# Antibody Fv variants against DNA polymerase III subunit beta

The target is bacterial DNA polymerase III subunit beta, possibly a single domain of it: MRAEIATRRDEIAELCRRHGVARLEIFGSAARGTDFDPATSDADFLVEFDPSREHMTFKELFAFENALAAALGREVDVLSDLPKNKYLLASINECREIVYEA

Starting Fv, with heavy and light chains each numbered sequentially: VH: QVQLVQSGAEVKKPGSSVKVSCKASGYTFNSGYISWVRQAPGQGLEWMGRIKPKLGWANYAQKFQGRVTITADKSTSTAYMELSSLRSEDTAVYYCARPGEGNEMKDGLDYWGQGTTVTVSS VL: QSVLTQPPSASGTPGQRVTISCSGSSSNIGVEYVNWYQQLPGTAPKLLIYDDNKRPRGVPDRFSGSKSGTSASLAISGLQSEDEADYYCAALDDISYDMVFGGGIKLTVL

Backbone model:
């Protein structure tokens, strides 16, 4: 995990608690650390919300995504479901790491 | 300036496939996502799906699940929509579109391609 | 049928105020933002309103959006002949996970 993300774990944890996040994982270049460009790379996350919810609205998902982007000072992509494409799923699973767990 | 330029008109037979391209310029292609929307003659707008080009991750409308494939080629800044098992009801103008900066949900489609007419006839 | 319901047509005279409606459900308009599109004949749609009531740069302030419950409205004040177009509402739907559109409303300026 890149230091640009890891040094902000406490701020990320606060956002996760405020937005009802149960688990947040990082994947992609920010998790690998070897092909991440600090000036231009997005950070990619998998989110699981409190399991007592059946749904999260898109409004709520994008509010969390925007808050996380503001806290990290970069564009982020937050995924609430794993993709069905087997090659993308395999890529995500190769390098995913827990940032926050309730 | 953001620009989306689509491939030219196509005439197809029922049962075949069509692949429409959408070349993006004037922004970082890997930033954000691109949606596909179609419009049959005299009809309304119909969302088909979207892709996040950085991830290659596509989501499809329930109506098109199993028939549509949306892809992106980062090296050419081009998105593609392929629709298979074509029927006469698939005759439409097909648009690519993307959100601009500043909308909170990133679902307001600010930028549109010029449209690609696909005609399916036997 | 379209998931969001719009009347098929509306009309007004230059200078008047016209209101265009859109009805949805608790899974879309009731919980998600509404966007509005204008489509002139033979052209691609143009984003007119996003996030219920915000205007993109270049859209005149005589266009306004509002929402109450599961219904949304687009108001056009100071109606002009160039406002003659088709108008679509749109929202994300939390059950289907699709973006859903209204059937469109043809506005005629008399």
């Amino acid at each position: 995990m890149r230091a640009e993300i890891a040094t902000r774990r406490d701020e990320i944890a606060e956002l996760c608690r405020r937005h009802g996040v149960a688990r947040l994982e990082i994947f992609g270049s920010a998790a690998r650390g070897t092909d991440f460009d600090p000036a231009t790379s997005d950070a990619d996350f998998l989110v699981e919300f409190d399991p007592s919810r059946e749904h999260m609205t898109f409004k709520e998902l994008f509010a969390f995504e925007n808050a996380l982007a503001a806290a990290l000072g970069r564009e982020v992509d937050v995924l609430s479901d794993l993709p069905k494409n087997k090659y993308l799923l395999a890529s995500i699973n190769e390098c995913r790491e827990i940032v926050y767990e309730a | 300036q953001v620009q989306l330029v689509q491939s030219g008109a196509e005439v197809k037979k029922p049962g075949s496939s069509v692949k429409v391209s959408c070349k993006a310029s004037g922004y970082t292609f890997n930033s954000g996502y691109i949606s596909w929307v179609r419009q049959a003659p005299g009809q309304g707008l119909e969302w088909m799906g979207r892709i996040k080009p950085k991830l290659g991750w596509a989501n499809y409308a329930q109506k098109f699940q199993g028939r549509v494939t949306i892809t992106a080629d980062k090296s050419t800044s081009t998105a593609y929509m392929e629709l298979s098992s074509l029927r006469s009801e698939d005759t439409a103008v097909y648009y690519c579109a993307r959100p601009g900066e500043g909308n909170e949900m990133k679902d307001g489609l600010d930028y549109w391609g010029q449209g690609t007419t696909v005609t399916v006839s036997s | 049928q379209s998931v969001l319901t719009q009347p098929p047509s509306a009309s007004g005279t230059p200078g008047q105020r016209v209101t265009i409606s859109c009805s949805g459900s608790s899974s879309n308009i009731g919980v998600e933002y509404v966007n509005w599109y204008q489509q002139l004949p033979g052209t691609a749609p143009k984003l007119l309103i996003y996030d219920d009531n915000k205007r993109p740069r270049g859209v005149p302030d005589r266009f306004s959006g509002s929402k109450s419950g599961t219904s949304a409205s687009l108001a056009i004040s100071g109606l002009q002949s160039e406002d003659e177009a088709d108008y679509y509402c749109a929202a994300l739907d939390d059950i289907s996970y699709d973006m859903v559109f209204g059937g469109g409303i043809k506005l005629t300026v008399l």

All structures and effects come from a prediction model rather than measurement, so real binding may differ.

## Round 1: heavy D110A

Heavy D110, in CDR-H3, has no lasting contact with the target. What does trimming it to alanine do?

Result: Predicted affinity is essentially unchanged, probably because alanine also sits away from the target. The starting Fv remains the working design, which only an improvement replaces.

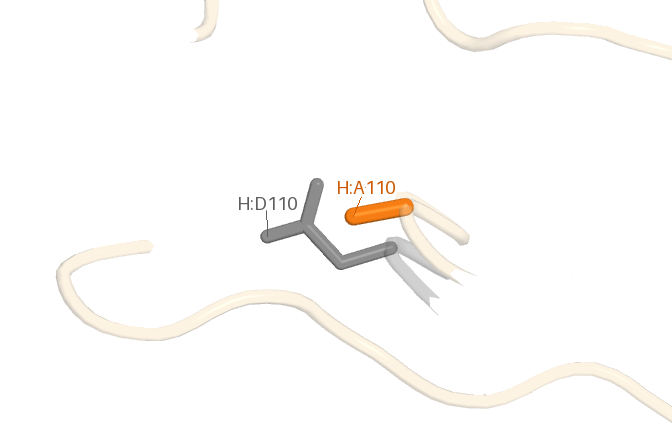
Heavy D110A, with the old side chain gray and the new orange; target residues, blue in other close-ups, are too distant to appear. Throughout, dashed lines are the polar contacts of just the one model drawn; the text goes by what most predictions agree on, which may be fewer bonds.

## Round 2: light D94P

Light D94, in CDR-L3, grazes target H55, T57 and F58. How does proline fare here?

Result: Predicted binding is weaker. P94 rests against target T57, but its ring restricts the backbone and may strain the loop.

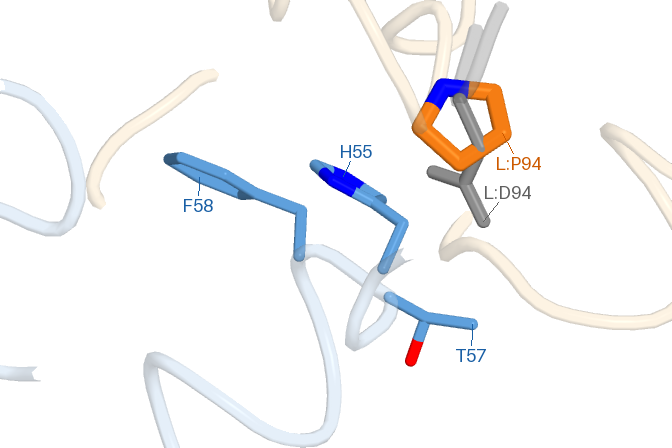
Light D94P beside target H55, T57 and F58.

## Round 3: light Y97R

Light Y97, in CDR-L3, lies against target F58. What follows when arginine replaces it?

Result: Predicted affinity increases, and the change enters the working design. R97 still touches target F58 and adds a hydrogen bond to the M56 backbone, while heavy K106 gains one to target N66. Arginine probably suits this site by pairing a long hydrocarbon stem with a tip that donates hydrogen bonds.

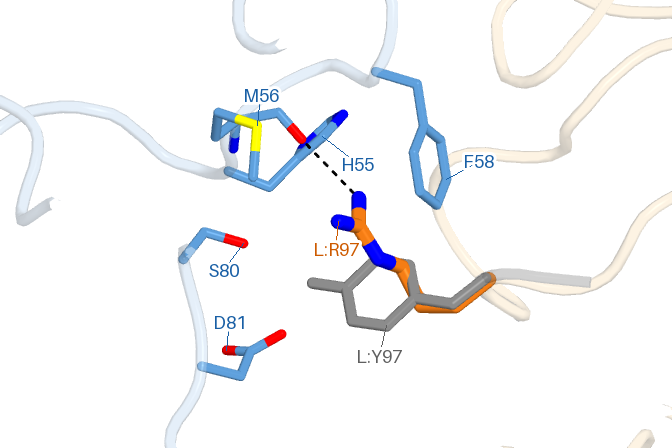
Light Y97R with target H55, M56, F58, S80 and D81.

## Round 4: heavy K106F / light D93I

Heavy K106, in CDR-H3, touches target F62, forms a salt bridge with E65 and hydrogen-bonds to N66. Light D93, in CDR-L3, brushes target F58. What if both become hydrophobic?

Result: Predicted binding is much weaker. F106 trades the lysine's partners for target F58, I93 makes no stable contact, and heavy D107 and light L92 lose target F62. Losing the polar bonds to this helix may contribute, but the two changes cannot be judged separately.

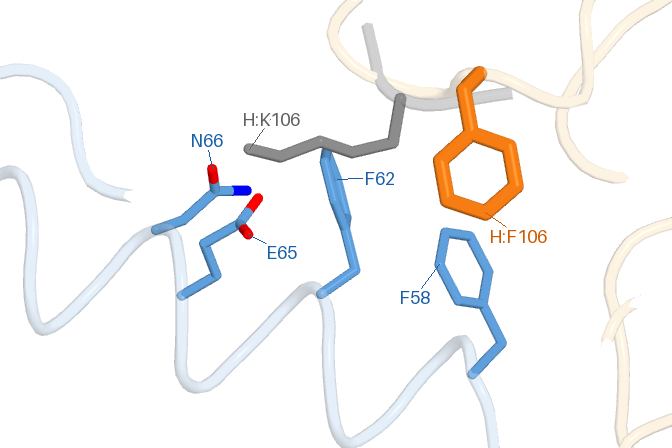
Heavy K106F with target F58, F62, E65 and N66.

## Round 5: light R97W

Light R97 hydrogen-bonds to the target M56 backbone and leans on F58. How does tryptophan compare?

Result: The change is expected to reduce affinity sharply. W97 touches target T57, F58 and L61, but the M56 bond disappears, as do those from heavy N103 and K106 to target N66. Extra nonpolar surface apparently cannot replace these bonds.

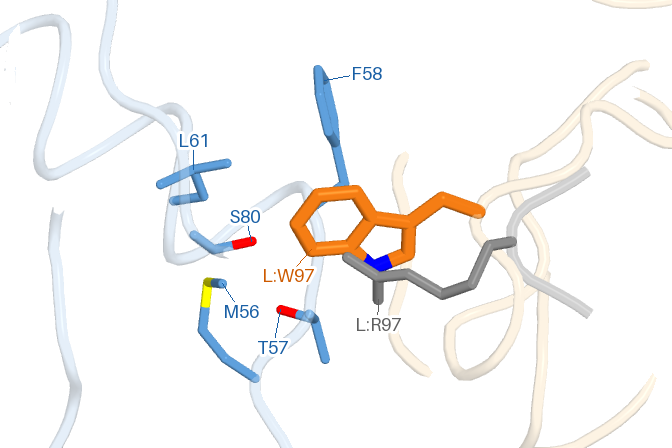
Light R97W among target M56, T57, F58, L61 and S80.

## Round 6: light L92D

Light L92, in CDR-L3, sits against target F58 and F62. What does a negative charge do beside these rings?

Result: Predicted binding holds about level, and L92 stays. D92 keeps only target F58, but new contacts from heavy K52 to target L79 and light R97 to target H55 may compensate.

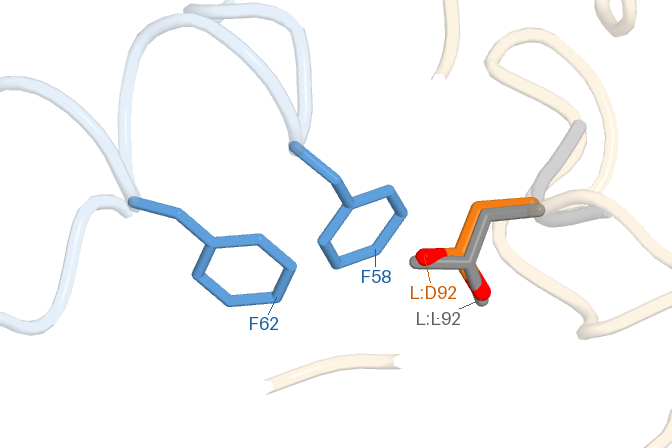
Light L92D beside target F58 and F62.

## Round 7: light E32D

Light E32, in CDR-L1, touches target T57 and F58 and hydrogen-bonds to the backbone of F58 and K59. Does shortening it matter?

Result: There is little difference in predicted affinity, so E32 stays. D32 loses target T57 but preserves the backbone bonds, suggesting that the carboxylate matters more than the length.

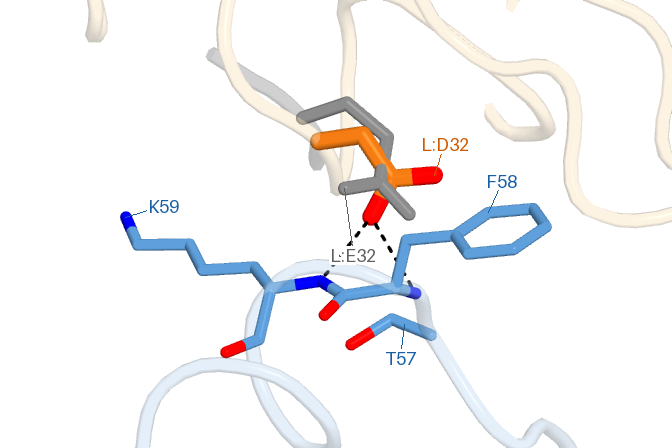
Light E32D with target T57, F58 and K59.

## Round 8: heavy L55F

Heavy L55, in CDR-H2, meets target F27, L79 and L88. How does an aromatic ring fare on this hydrophobic patch?

Result: Predicted binding is comparable, and L55 remains. F55 covers the same patch and also reaches target D44 and D77, acids that probably offer a nonpolar ring little.

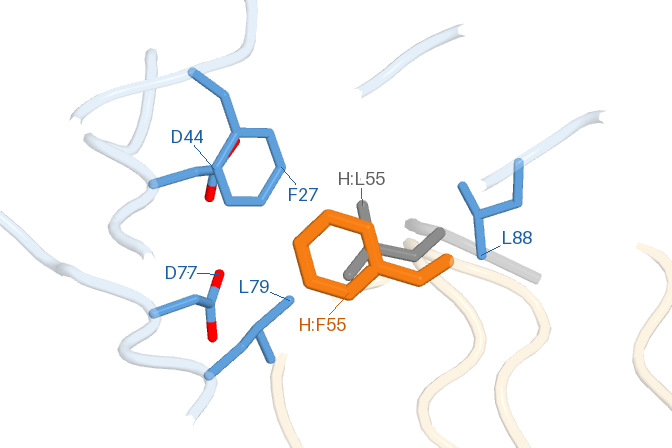
Heavy L55F with target F27, D44, D77, L79 and L88.

## Round 9: heavy D107L

Heavy D107, in CDR-H3, rests on target F62. What happens with leucine instead?

Result: No appreciable shift in affinity is expected, and D107 stays. L107 also touches target F62, and light R97 gains a salt bridge to target D81. The contacts do not explain why no benefit follows.

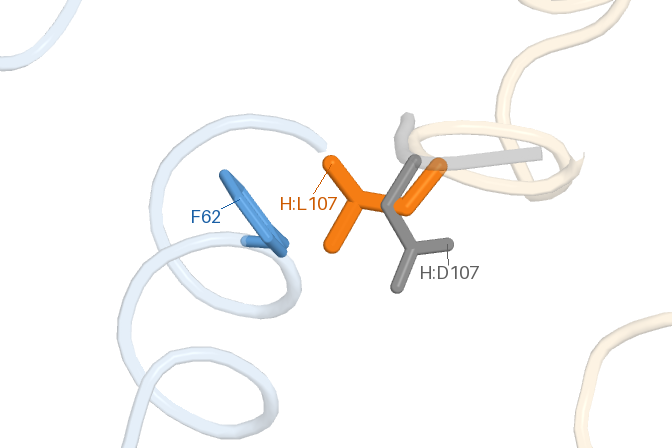
Heavy D107L beside target F62.

## Round 10: heavy R50M / light E32F

Heavy R50, in CDR-H2, skims target F58, while light E32 bonds to the backbone of target F58 and K59. What if both lose their charge?

Result: Predicted affinity decreases greatly. The model cannot place this variant reliably, so its contacts are unknown. Phenylalanine cannot make the glutamate's hydrogen bonds, a plausible cause, though heavy R50M may also contribute.

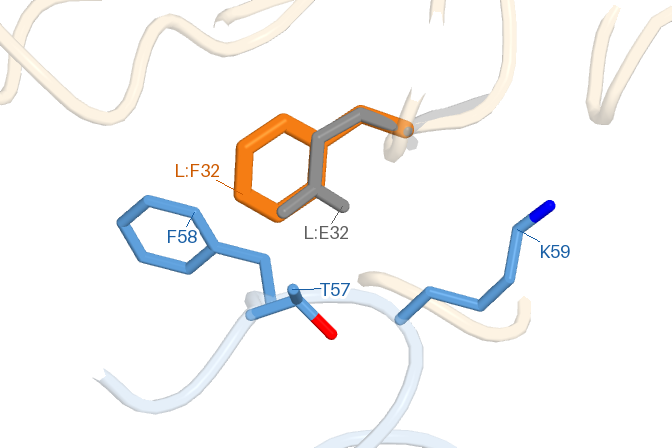
Light E32F, superimposed on the working design's pose, with target T57, F58 and K59.

## Round 11: heavy K106R

Heavy K106 engages target F62, E65 and N66. How does another positive side chain compare?

Result: Predicted binding is about as strong, so K106 remains. R106 keeps the target F62 contact, the E65 salt bridge and the N66 hydrogen bond, suggesting that either long, basic residue serves.

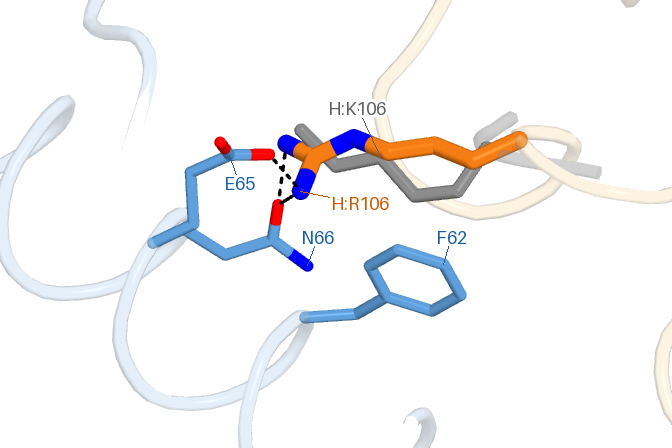
Heavy K106R with target F62, E65 and N66.

## Round 12: heavy W57Y / light D94S

Heavy W57, in CDR-H2, spans target L79, D81, L82, P83 and L88. Light D94 now hydrogen-bonds to target H55 and touches T57. What do smaller side chains bring?

Result: The pair is expected to enhance affinity, and both changes join the working design. Y57 retains target L79, P83 and L88 and hydrogen-bonds to the D81 backbone, while S94 keeps only T57. Salt bridges form from heavy K52 to target E65 and heavy K54 to target D77, and light R97 bonds to target S80, although CDR-H3 loses its bonds to target N66. The new polar contacts may explain the gain, which cannot be assigned to either change alone.

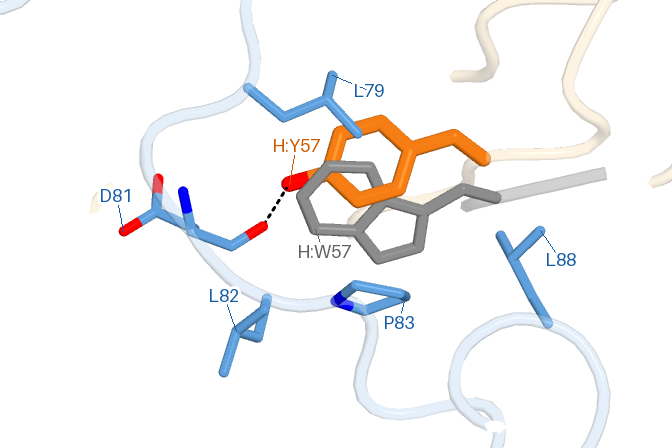
Heavy W57Y with target L79, D81, L82, P83 and L88.

## Round 13: light D93K

Light D93 makes only glancing contact with target F58. What does reversing its charge do?

Result: Predicted binding is far weaker. K93 has no persistent target contact, heavy K52 loses target E65, and light S94 loses target T57. Direct contacts hardly explain so large a drop. D93 may support the shape of CDR-L3, which would also fit round 4.

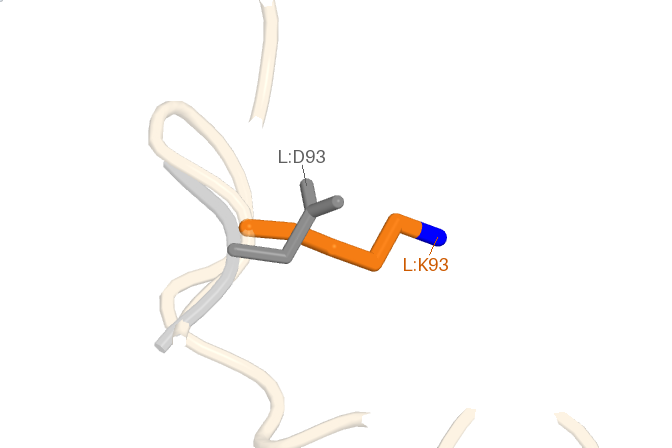
Light D93K, with no target residue near enough to draw.

## Round 14: heavy K52L

Heavy K52, in CDR-H2, forms salt bridges with target E65 and D77 and touches L79. What is the effect of leucine?

Result: Predicted binding is stronger, and the working design takes the change. L52 touches only target D77, but heavy K106 regains its bond to target N66, and heavy D107 returns to target F62. Removing the lysine may let CDR-H3 settle against that helix.

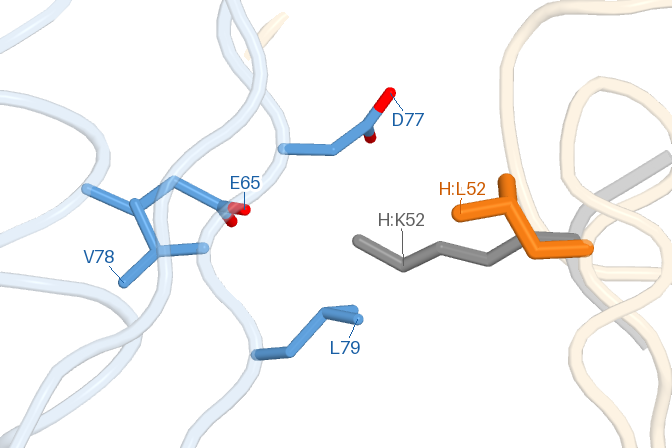
Heavy K52L with target E65, D77, V78 and L79.

## Round 15: heavy L55D

Heavy L55 now lies against target F27 and L79. How does aspartate fare?

Result: Predicted affinity decreases. D55 keeps target F27 but loses L79 and sits near the negative D44, while heavy K54 loses salt bridges to target D42 and D77. Repulsion and reduced hydrophobic contact are the likely causes.

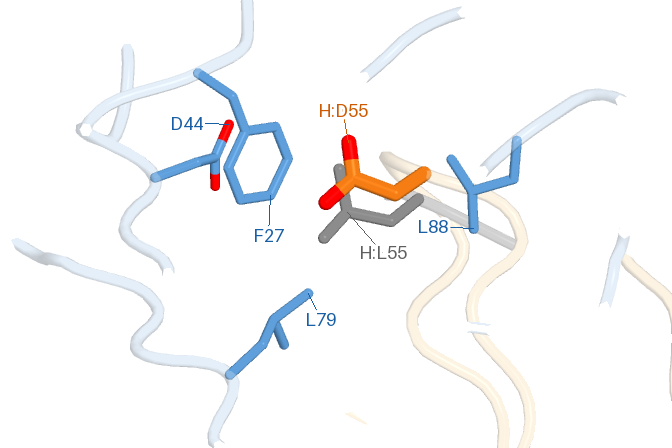
Heavy L55D with target F27, D44, L79 and L88.

## Round 16: heavy N103T

Heavy N103, in CDR-H3, touches target N66 and hydrogen-bonds to it through its own backbone. What does threonine do?

Result: Predicted affinity scarcely moves, and N103 stays. T103 only grazes target N66, so this particular bond appears dispensable.

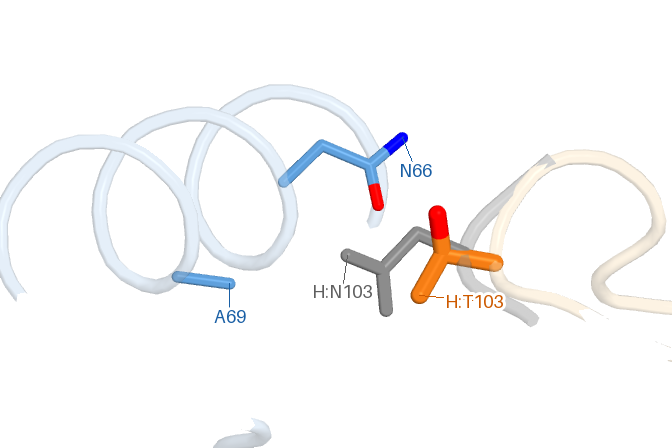
Heavy N103T beside target N66 and A69.

## Round 17: heavy K54H / light S94Q

Heavy K54, in CDR-H2, forms salt bridges with target D42, D44 and D77, and light S94 touches target T57. How do histidine and glutamine compare?

Result: Expected affinity is similar, and neither change is kept. H54 hydrogen-bonds to target D44 and D77, and Q94 meets target H55 and T57. These contacts may offset the lost salt bridges, though the separate effects are unknown.

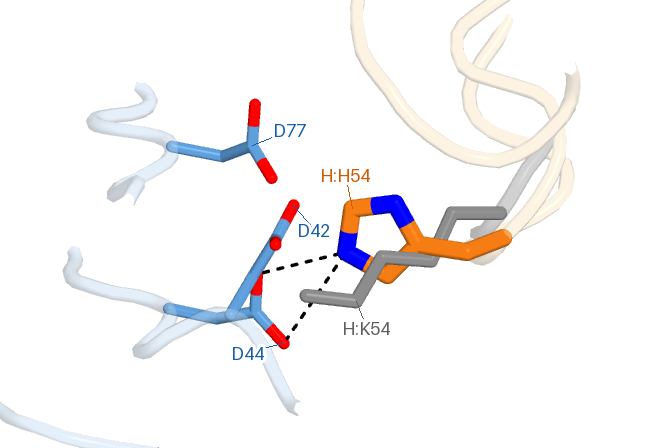
Heavy K54H with target D42, D44 and D77.

## Round 18: heavy Y57E

Heavy Y57 covers target L79, P83 and L88 and bonds to the D81 backbone. What happens with glutamate?

Result: The change is expected to reduce affinity. E57 retains only target P83, and heavy L52 loses target D77. A carboxylate probably suits neither the hydrophobic patch nor the target's nearby acids.

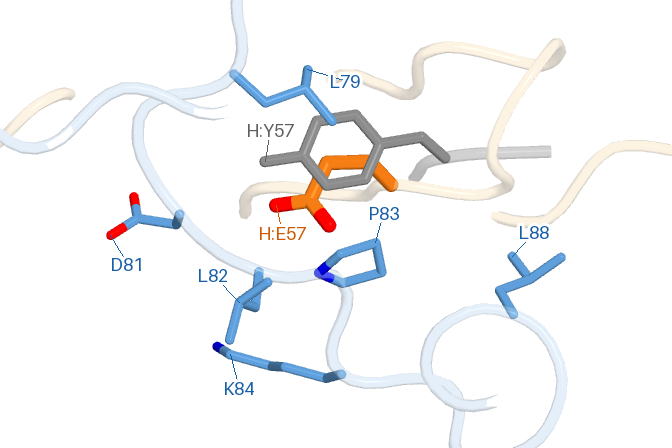
Heavy Y57E with target L79, D81, L82, P83, K84 and L88.

## The resulting design

The best design in the series carries heavy K52L/W57Y and light D94S/Y97R, and its predicted binding is far stronger than that of the starting Fv.

Its sequence: VH: QVQLVQSGAEVKKPGSSVKVSCKASGYTFNSGYISWVRQAPGQGLEWMGRILPKLGYANYAQKFQGRVTITADKSTSTAYMELSSLRSEDTAVYYCARPGEGNEMKDGLDYWGQGTTVTVSS VL: QSVLTQPPSASGTPGQRVTISCSGSSSNIGVEYVNWYQQLPGTAPKLLIYDDNKRPRGVPDRFSGSKSGTSASLAISGLQSEDEADYYCAALDSISRDMVFGGGIKLTVL

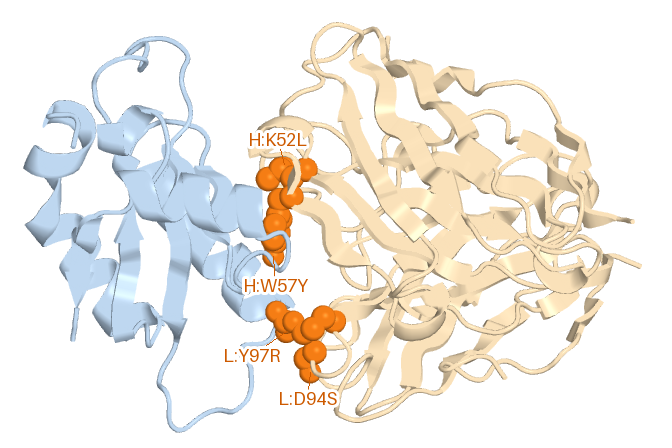
The final complex, with the target pale blue, the binder pale orange and side chains that differ from the start as orange spheres.

## What this target wants from a binder

Around target F58, the predictions favor polar groups that reach the backbone: arginine at light 97 for target M56, and either acid at light 32 for target F58 and K59. At target E65 and N66, they favor lysine or arginine at heavy 106.

The target patch of F27, L79, P83 and L88 is predicted to suit leucine or phenylalanine at heavy 55 and an aromatic residue at heavy 57, tyrosine in the best design. The neighboring target aspartates pair with a positive or hydrogen-bonding residue at heavy 54, yet heavy 52 fares better as leucine than as lysine.

The predictions argue against acids at heavy 55 or 57, tryptophan at light 97, proline at light 94, and replacing light D93, particularly with lysine, despite its minimal contact with the target.